User: The target is ORF67: MGDFIYYDNEPNIGINVYFVWGHRFFKNWPELEQYLAIHYGADPYQLVEITNENYNELLLKGVFHAM

The starting nanobody, numbered sequentially rather than by an antibody scheme, is: ELQLVESGGGLVQAGGSLTVSCAASGSIEGLNAMGWSRQAPGKERELVAEILRSGKAFYADTVKGRFTISRDNAKNTLYLQMNSLKPEDTAMYYCAAQRVDPDSGIVDNYWGQGTQVTVSG

Computed backbone of the complex, before any changes:
């Protein structure tokens, strides 16, 4: 099991993604996939969607970086 | 450079209501997100509410159902409506905003200086 990568997809706007090293915004899924390929290569990772149900847990874990 | 100025803080009795405002020096319509954080004496700053560009809003469990985040793009102002206030809501409330660099996707954060909310029992 690799890094957890948290994301929030806003349809027709883009994707907010929270990496261990920082928050990034991607206009669409292909751009995120390309970024992941470059930065992870063959290393494992797990994408986790941010929802109303898990938001508070992620907030307490410090996922959202300085916001 | 985007500047954020909070206002509307004050002293309120428990069970009461208060709205704090955040005036931005420029357009907020294209910002990736805006939000409110608070810091009580001796505690770490905590995010209490955020609103994304789409209008989707998230809340910390400690305020859910009592606080409402909203924004007015025409006035470049963010609001936090606080109802059913409790003494534990006493804190300095800070406005924050996120801007996305369109070329890199890097997200920059901007903060205000804060407005004090004091809830007495």
């Amino acid at each position: 099991m690799g890094d957890f990568i948290y994301y929030d997809n806003e349809p027709n706007i883009g994707i907010n993604v929270y990496f261990v090293w920082g928050h990034r915004f991607f206009k669409n899924w292909p751009e995120l996939e390309q970024y992941l390929a470059i930065h992870y290569g063959a290393d494992p990772y797990q994408l986790v969607e941010i929802t109303n149900e898990n938001y508070n847990e992620l907030l307490l874990k410090g996922v959202f970086h300085a916001m | 450079e985007l500047q954020l100025v909070e206002s509307g803080g004050g002293l309120v009795q428990a069970g009461g209501s208060l709205t704090v405002s955040c005036a931005a020096s420029g357009s907020i319509e294209g910002l990736n997100a805006m939000g409110w954080s608070r810091q009580a004496p001796g505690k770490e700053r905590e995010l209490v509410a955020e609103i994304l560009r789409s209008g989707k809003a998230f809340y910390a469990d400690t305020v859910k159902g009592r606080f409402t985040i909203s924004r007015d793009n025409a006035k470049n102002t963010l609001y936090l409506q606080m109802n059913s206030l409790k003494p534990e809501d006493t804190a300095m409330y800070y406005c924050a905003a996120q801007r996305v660099d369109p070329d890199s996707g890097i997200v920059d954060n901007y903060w205000g200086q804060g407005t004090q909310v004091t809830v007495s029992g």

Expert: All structures and effects described here are model predictions, untested by experiment.

User: The binder's Asn32 in CDR1 hydrogen-bonds to target Asn16, and its Glu50 in CDR2 to target Tyr55. Is Asn32Lys+Glu50Tyr expected to bind less well than the starting design?

Expert: Yes, predicted binding is weaker, so the starting design remains the template, the best so far. No reliable pose emerges. Both larger side chains could disrupt hydrogen bonds, but their effects can't be separated.

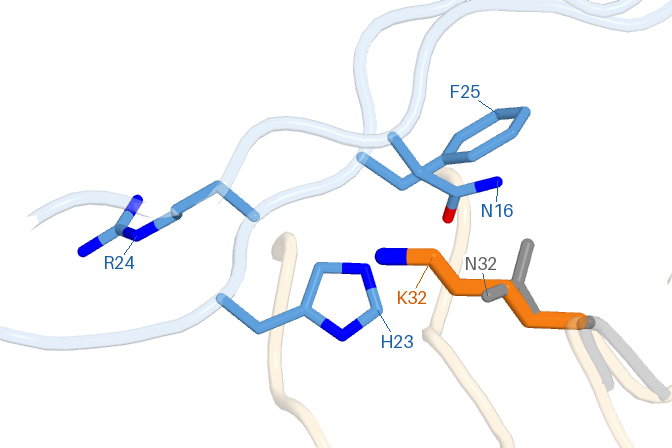
Asn32Lys is overlaid on the template's pose near target Asn16 and Phe25, with the old side chain gray, the new one orange and target residues blue. These views use one predicted model apiece and draw its polar contacts as dashes; the discussion ignores those that don't recur across predictions.

User: Binder Phe58 in CDR2 rests against target Ile50, Asn52 and Tyr55, while Pro102 in CDR3 grazes target Lys27. Would I regret ordering Phe58Ser+Pro102Gln?

Expert: Probably; predicted binding gets much worse. The pose is uncertain, but losing the ring's broad packing is a plausible cause.

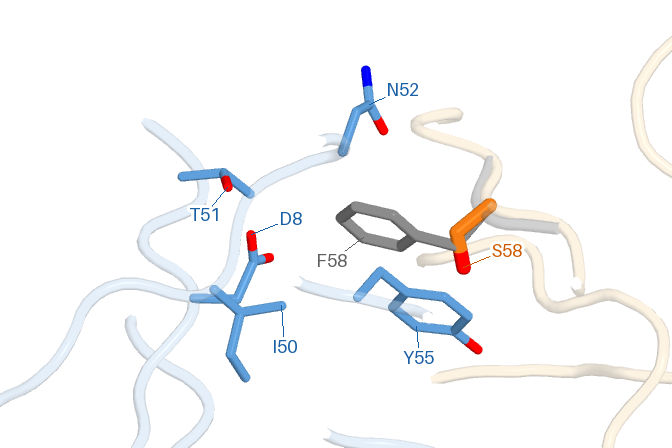
Phe58Ser is overlaid on the template's pose near target Ile50, Asn52 and Tyr55.

User: Arg53 in CDR2 lies against target Ile13, and Val107 in CDR3 against target His23. Would Arg53Lys+Val107Tyr strengthen predicted binding?

Expert: No, it is predicted to weaken instead. Without a dependable pose, neither replacement can be singled out.

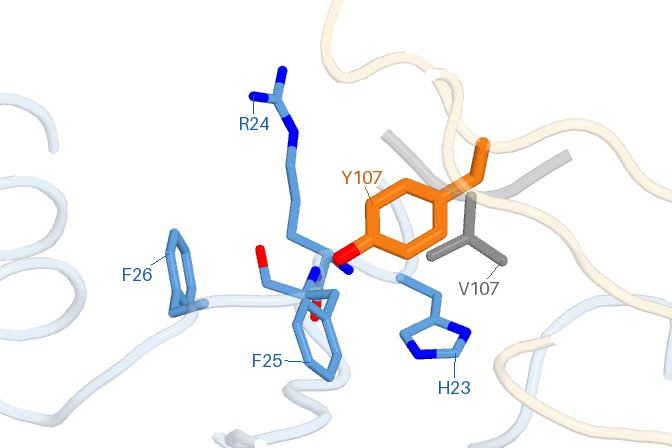
Val107Tyr is overlaid on the template's pose near target His23, Arg24 and Phe25.

User: Is Asn32Met alone, replacing the binder's partner for target Asn16, expected to bind less well than the template?

Expert: Yes, modelled binding is weaker. The mutant's placement is unclear, but methionine lacks asparagine's amide and presumably forfeits the hydrogen bond.

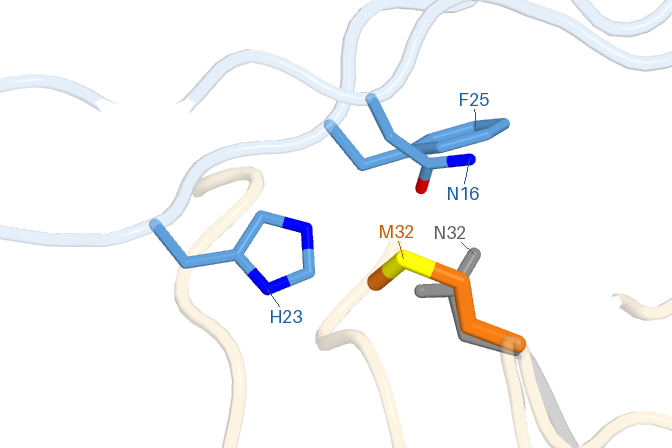
Asn32Met is shown with target Asn16, His23 and Phe25.

User: Is Glu50Trp, where the binder hydrogen-bonds to target Tyr55, something I'd regret ordering?

Expert: Probably; computed binding falls sharply. No trustworthy complex forms, perhaps because the rigid indole is too large for this site.

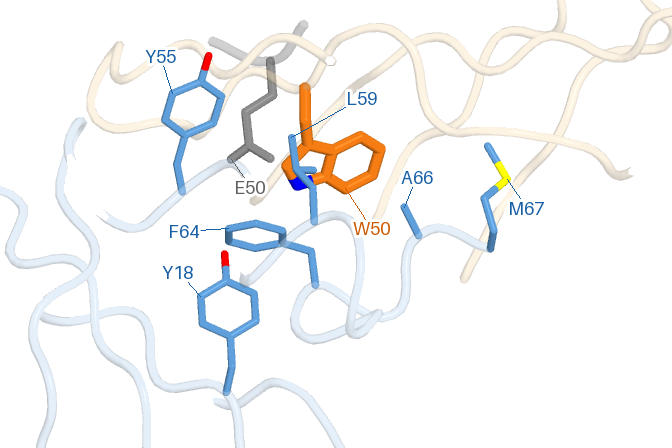
Glu50Trp is shown with target Tyr55, Phe64 and Met67.

User: Asn32Met+Phe58Ile changes the binder's contacts with target Asn16 and with the target's Ile50, Asn52 and Tyr55 patch. Would modelled binding get stronger?

Expert: No, it is expected to weaken greatly. The pose is unresolved, but the drop exceeds that for Asn32Met alone, suggesting that branched isoleucine substitutes poorly for the flat ring.

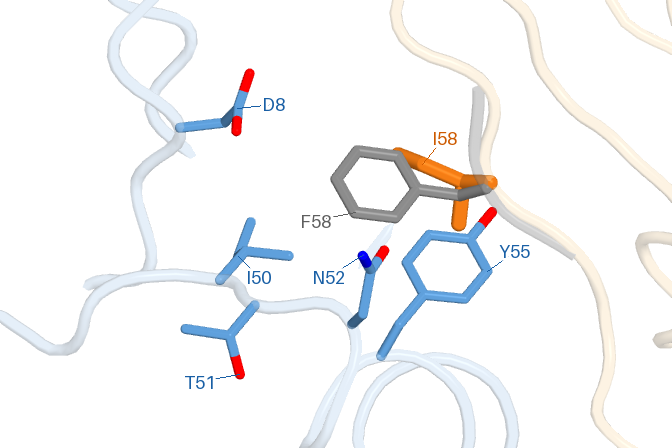
Phe58Ile is overlaid on the template's pose near target Ile50, Asn52 and Tyr55.

User: In CDR1, Asn32 bonds to target Asn16 and Gly35 just brushes target Met67. Is Asn32His+Gly35Trp predicted to bind less well?

Expert: Yes, predicted binding is far weaker. No clear pose explains it, though histidine may misalign the hydrogen bond and tryptophan may not fit where glycine sits.

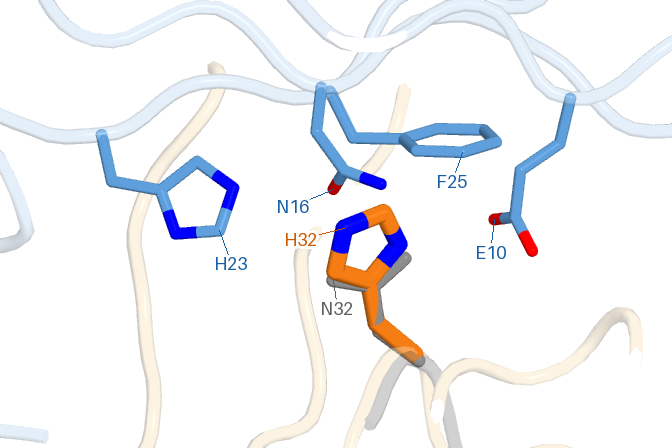
Asn32His is overlaid on the template's pose near target Glu10, Asn16 and Phe25.

User: Leu52 in CDR2 leans on target Glu10. Would I regret ordering Leu52Tyr?

Expert: No, it improves predicted binding and becomes the template. The tyrosine still meets target Glu10, reaches Asn16 and hydrogen-bonds to Tyr18. Binder Lys56 also gains a hydrogen bond to the backbone of target Asn9. A ring tipped with a hydroxyl probably suits this polar patch by offering both packing and a bonding partner.

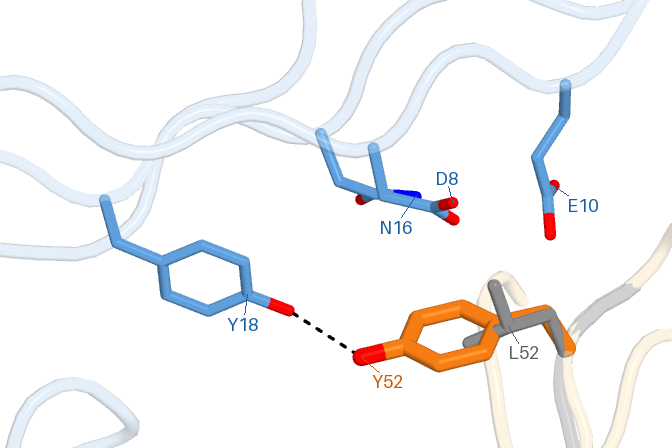
Leu52Tyr is shown with target Asp8, Glu10, Asn16 and Tyr18.

User: If the binder carried Asn32Ser, shortening its partner for target Asn16, would predicted binding get stronger?

Expert: No, it is predicted to weaken severely. The pose is unreliable; serine is polar but may be too short to keep the bond.

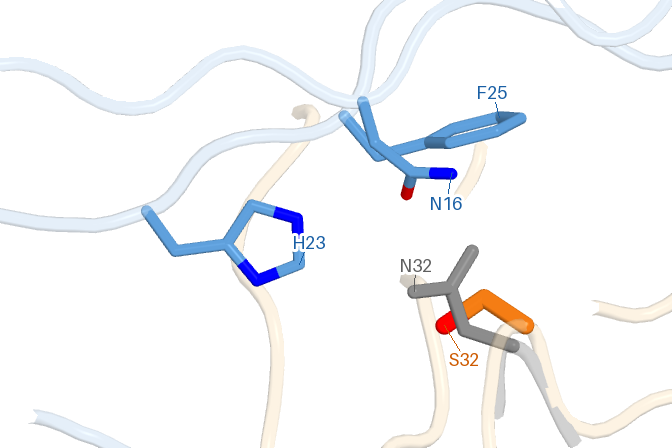
Asn32Ser is shown with target Asn16, His23 and Phe25.

User: Gln98 in CDR3 sits against target Met67. Is Gln98Thr expected to bind less well than the template?

Expert: Yes, computed binding is much weaker. There is no convincing pose. In this template, the shorter threonine may leave target Met67 poorly covered.

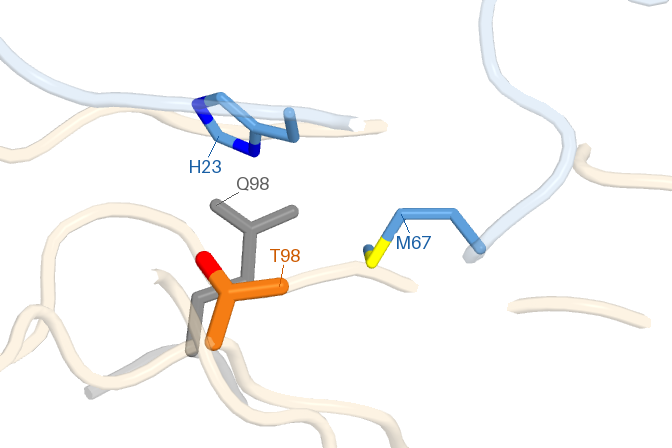
Gln98Thr is shown with target His23 and Met67.

User: Val100 in CDR3 contacts target Phe25. Is Val100Ile an order I'd regret?

Expert: Probably; modelled binding gets far worse. The mutant can't be placed reliably, but such a cost for one added carbon suggests a tight fit against the ring.

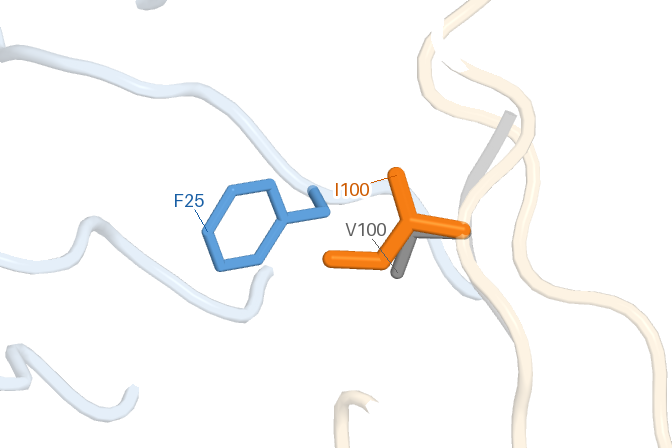
Val100Ile is shown with target Phe25.

User: Would Asn32Trp+Pro102Glu, changing the binder's bond to target Asn16 and its light touch on target Lys27, strengthen computed binding?

Expert: No, computed binding weakens greatly, and the geometry is uncertain. Glutamate could in principle pair with the lysine, but losing the amide or proline's loop stiffness may outweigh that.

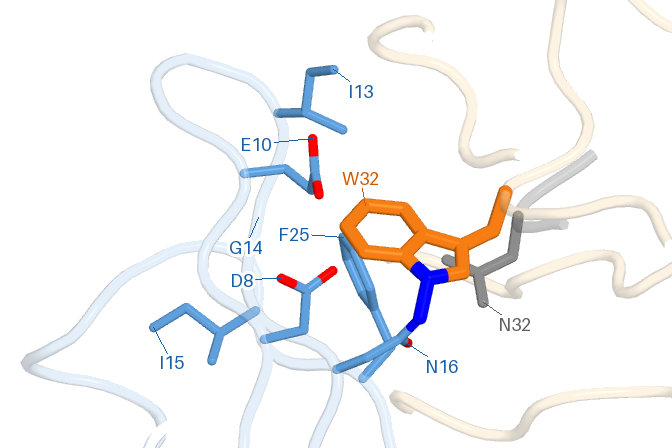
Asn32Trp is shown with target Glu10, Ile13, Asn16 and Phe25.

User: Met34 in CDR1 skims target Met67, and binder Phe58 covers target Ile50, Asn52 and Tyr55. Is Met34Tyr+Phe58Trp expected to bind less well?

Expert: Yes, predicted binding is much weaker, with no settled pose. Residue 34 usually points into a nanobody's core, so tyrosine could disturb the fold, while tryptophan could crowd the interface.

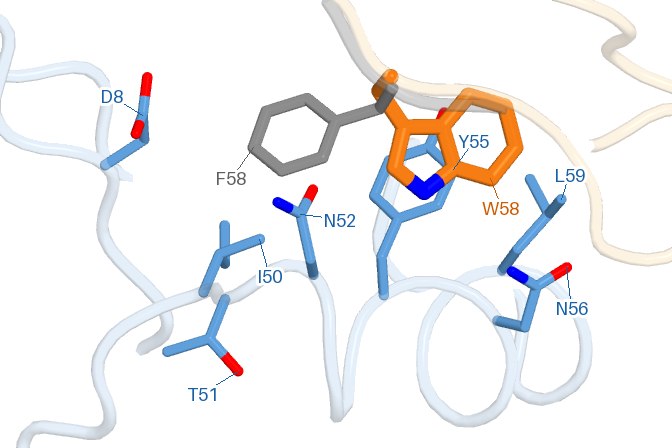
Phe58Trp is overlaid on the template's pose near target Ile50, Asn52 and Tyr55.

User: Ala33 in CDR1 has no steady target contact, and Ser104 in CDR3 makes a backbone hydrogen bond to target Arg24. Would I regret Ala33Ile+Ser104Thr?

Expert: No, predicted binding improves, and both replacements join the template. The isoleucine lightly touches target Asn16, Tyr18, His23 and Met67, and the threonine keeps the backbone bond. Binder Tyr52 now reaches target Asp8, and binder Arg53 gains a backbone bond to target Glu10. However, the binder's Ser54 and Val107 lose packing against target Glu10 and Arg24 respectively, and the bond to target Asn9 disappears. Isoleucine may fill a gap, though neither replacement is tested alone.

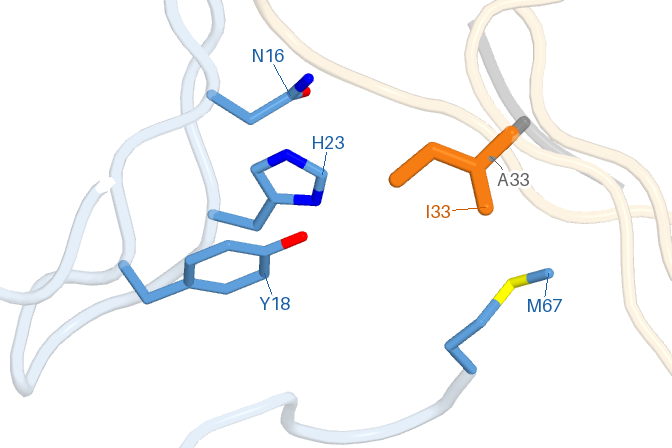
Ala33Ile is shown with target Asn16, Tyr18, His23 and Met67.

User: If the binder carried Glu50Leu, at its hydrogen bond to target Tyr55, would predicted binding get stronger?

Expert: No, it is predicted to weaken. Leucine nestles against target Tyr55 and Phe64, and binder Ser54 regains its packing with target Glu10, but here that apparently doesn't repay the lost hydrogen bond.

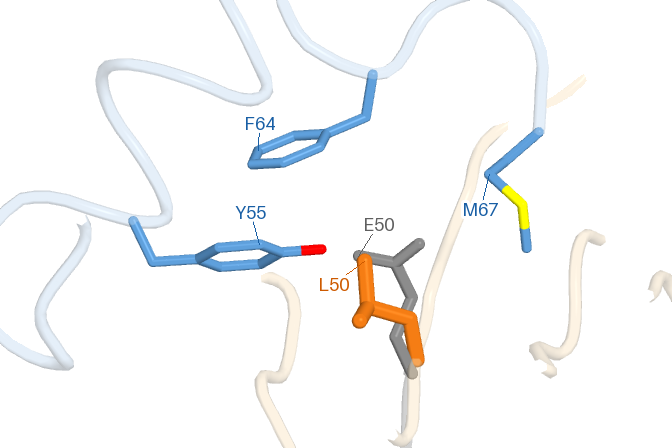
Glu50Leu is shown with target Tyr55, Phe64 and Met67.

User: The template's Glu50 bonds to target Tyr55, and its Gln98 now only grazes target His23 and Met67. Is Glu50Leu+Gln98Thr expected to bind less well?

Expert: No; predicted binding is far better, and this mutant becomes the template. Leucine again meets target Tyr55 and Phe64, while threonine keeps glutamine's faint contacts. The binder's Ile33, Leu47 and Ser54 gain packing against target Asn16, Phe64 and Glu10 respectively, while its Ile106 loses packing against target Arg24.

Each replacement alone lowers predicted binding, although the lone Gln98Thr mutant comes from an earlier template. Threonine's own contacts don't explain the reversal. Perhaps its smaller size lets the leucine and its neighbours settle against the target's hydrophobic surface.

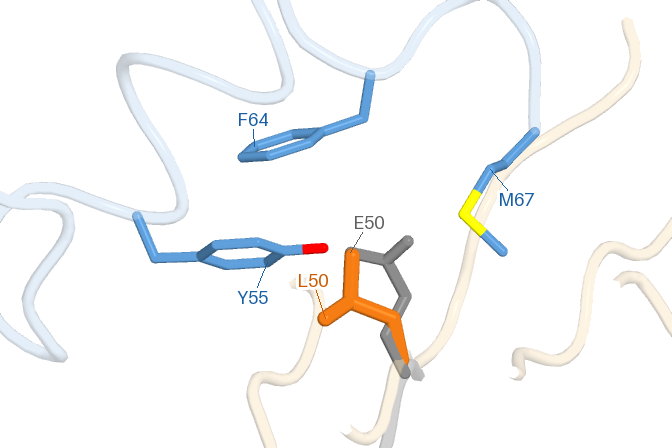
Glu50Leu, in the double mutant, is shown with target Tyr55, Phe64 and Met67.

User: Binder Gly35 brushes target Met67, and Ala57 in CDR2 just reaches target Asn52. Would I regret ordering Gly35Asp+Ala57Ile?

Expert: Probably; predicted binding gets much worse. No credible pose emerges. Burying a charge beside the methionine could be costly, as could isoleucine's added bulk.

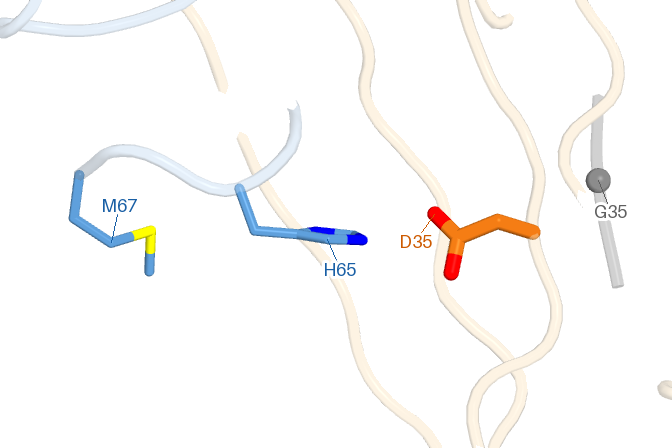
Gly35Asp is shown with target His65 and Met67.

User: Which design ranks highest, and what does this target want from a binder?

Expert: The best is Ala33Ile+Glu50Leu+Leu52Tyr+Gln98Thr+Ser104Thr, with a confidently modelled interface and far better predicted binding than the start: ELQLVESGGGLVQAGGSLTVSCAASGSIEGLNIMGWSRQAPGKERELVALIYRSGKAFYADTVKGRFTISRDNAKNTLYLQMNSLKPEDTAMYYCAATRVDPDTGIVDNYWGQGTQVTVSG

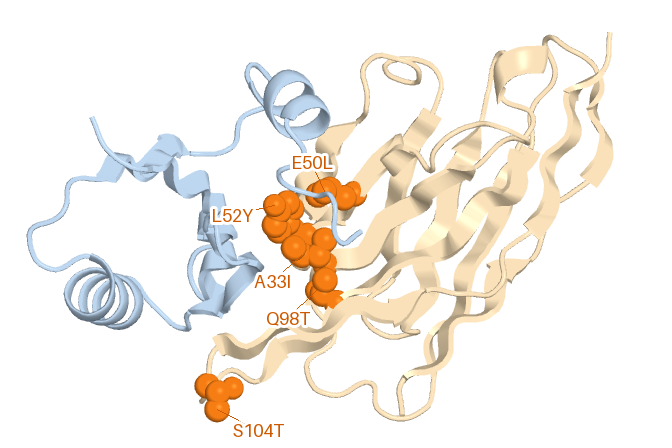
The whole complex is shown with the target pale blue, the binder pale orange and the side chains that differ from the start as orange spheres.

The predictions favor hydrophobic cover for the target's helical Tyr55 and Leu59 and the nearby loop residues Ile50, Phe64 and Met67. The binder supplies it with Phe58, framework Leu47 and Trp111, and Leu50, which is favored only alongside Thr98.

The target's strand residues Asp8, Glu10, Asn16 and Tyr18 call for polar partners: the binder's Asn32 amide, Tyr52 and Ser54 hydroxyls, and Lys56, which forms a salt bridge with target Asp8. Binder Ile33, favored together with Thr104, adds packing here.

In CDR3, Thr104 and Gly105 make backbone bonds to target Arg24 and Phe25, the binder's compact Val100 and Val107 pack alongside, and its Asp103 pairs with target Lys27. Framework Asp61 also hydrogen-bonds to target Asn56.

The predictions argue against replacing binder Asn32, putting an aromatic ring at 50 or enlarging Val100 to isoleucine. Every mutant altering binder Phe58, Gly35 or Pro102 also fares much worse, though always with a second replacement present. Positions 50 and 98 are best judged together, since their single mutants give a misleading picture of the pair.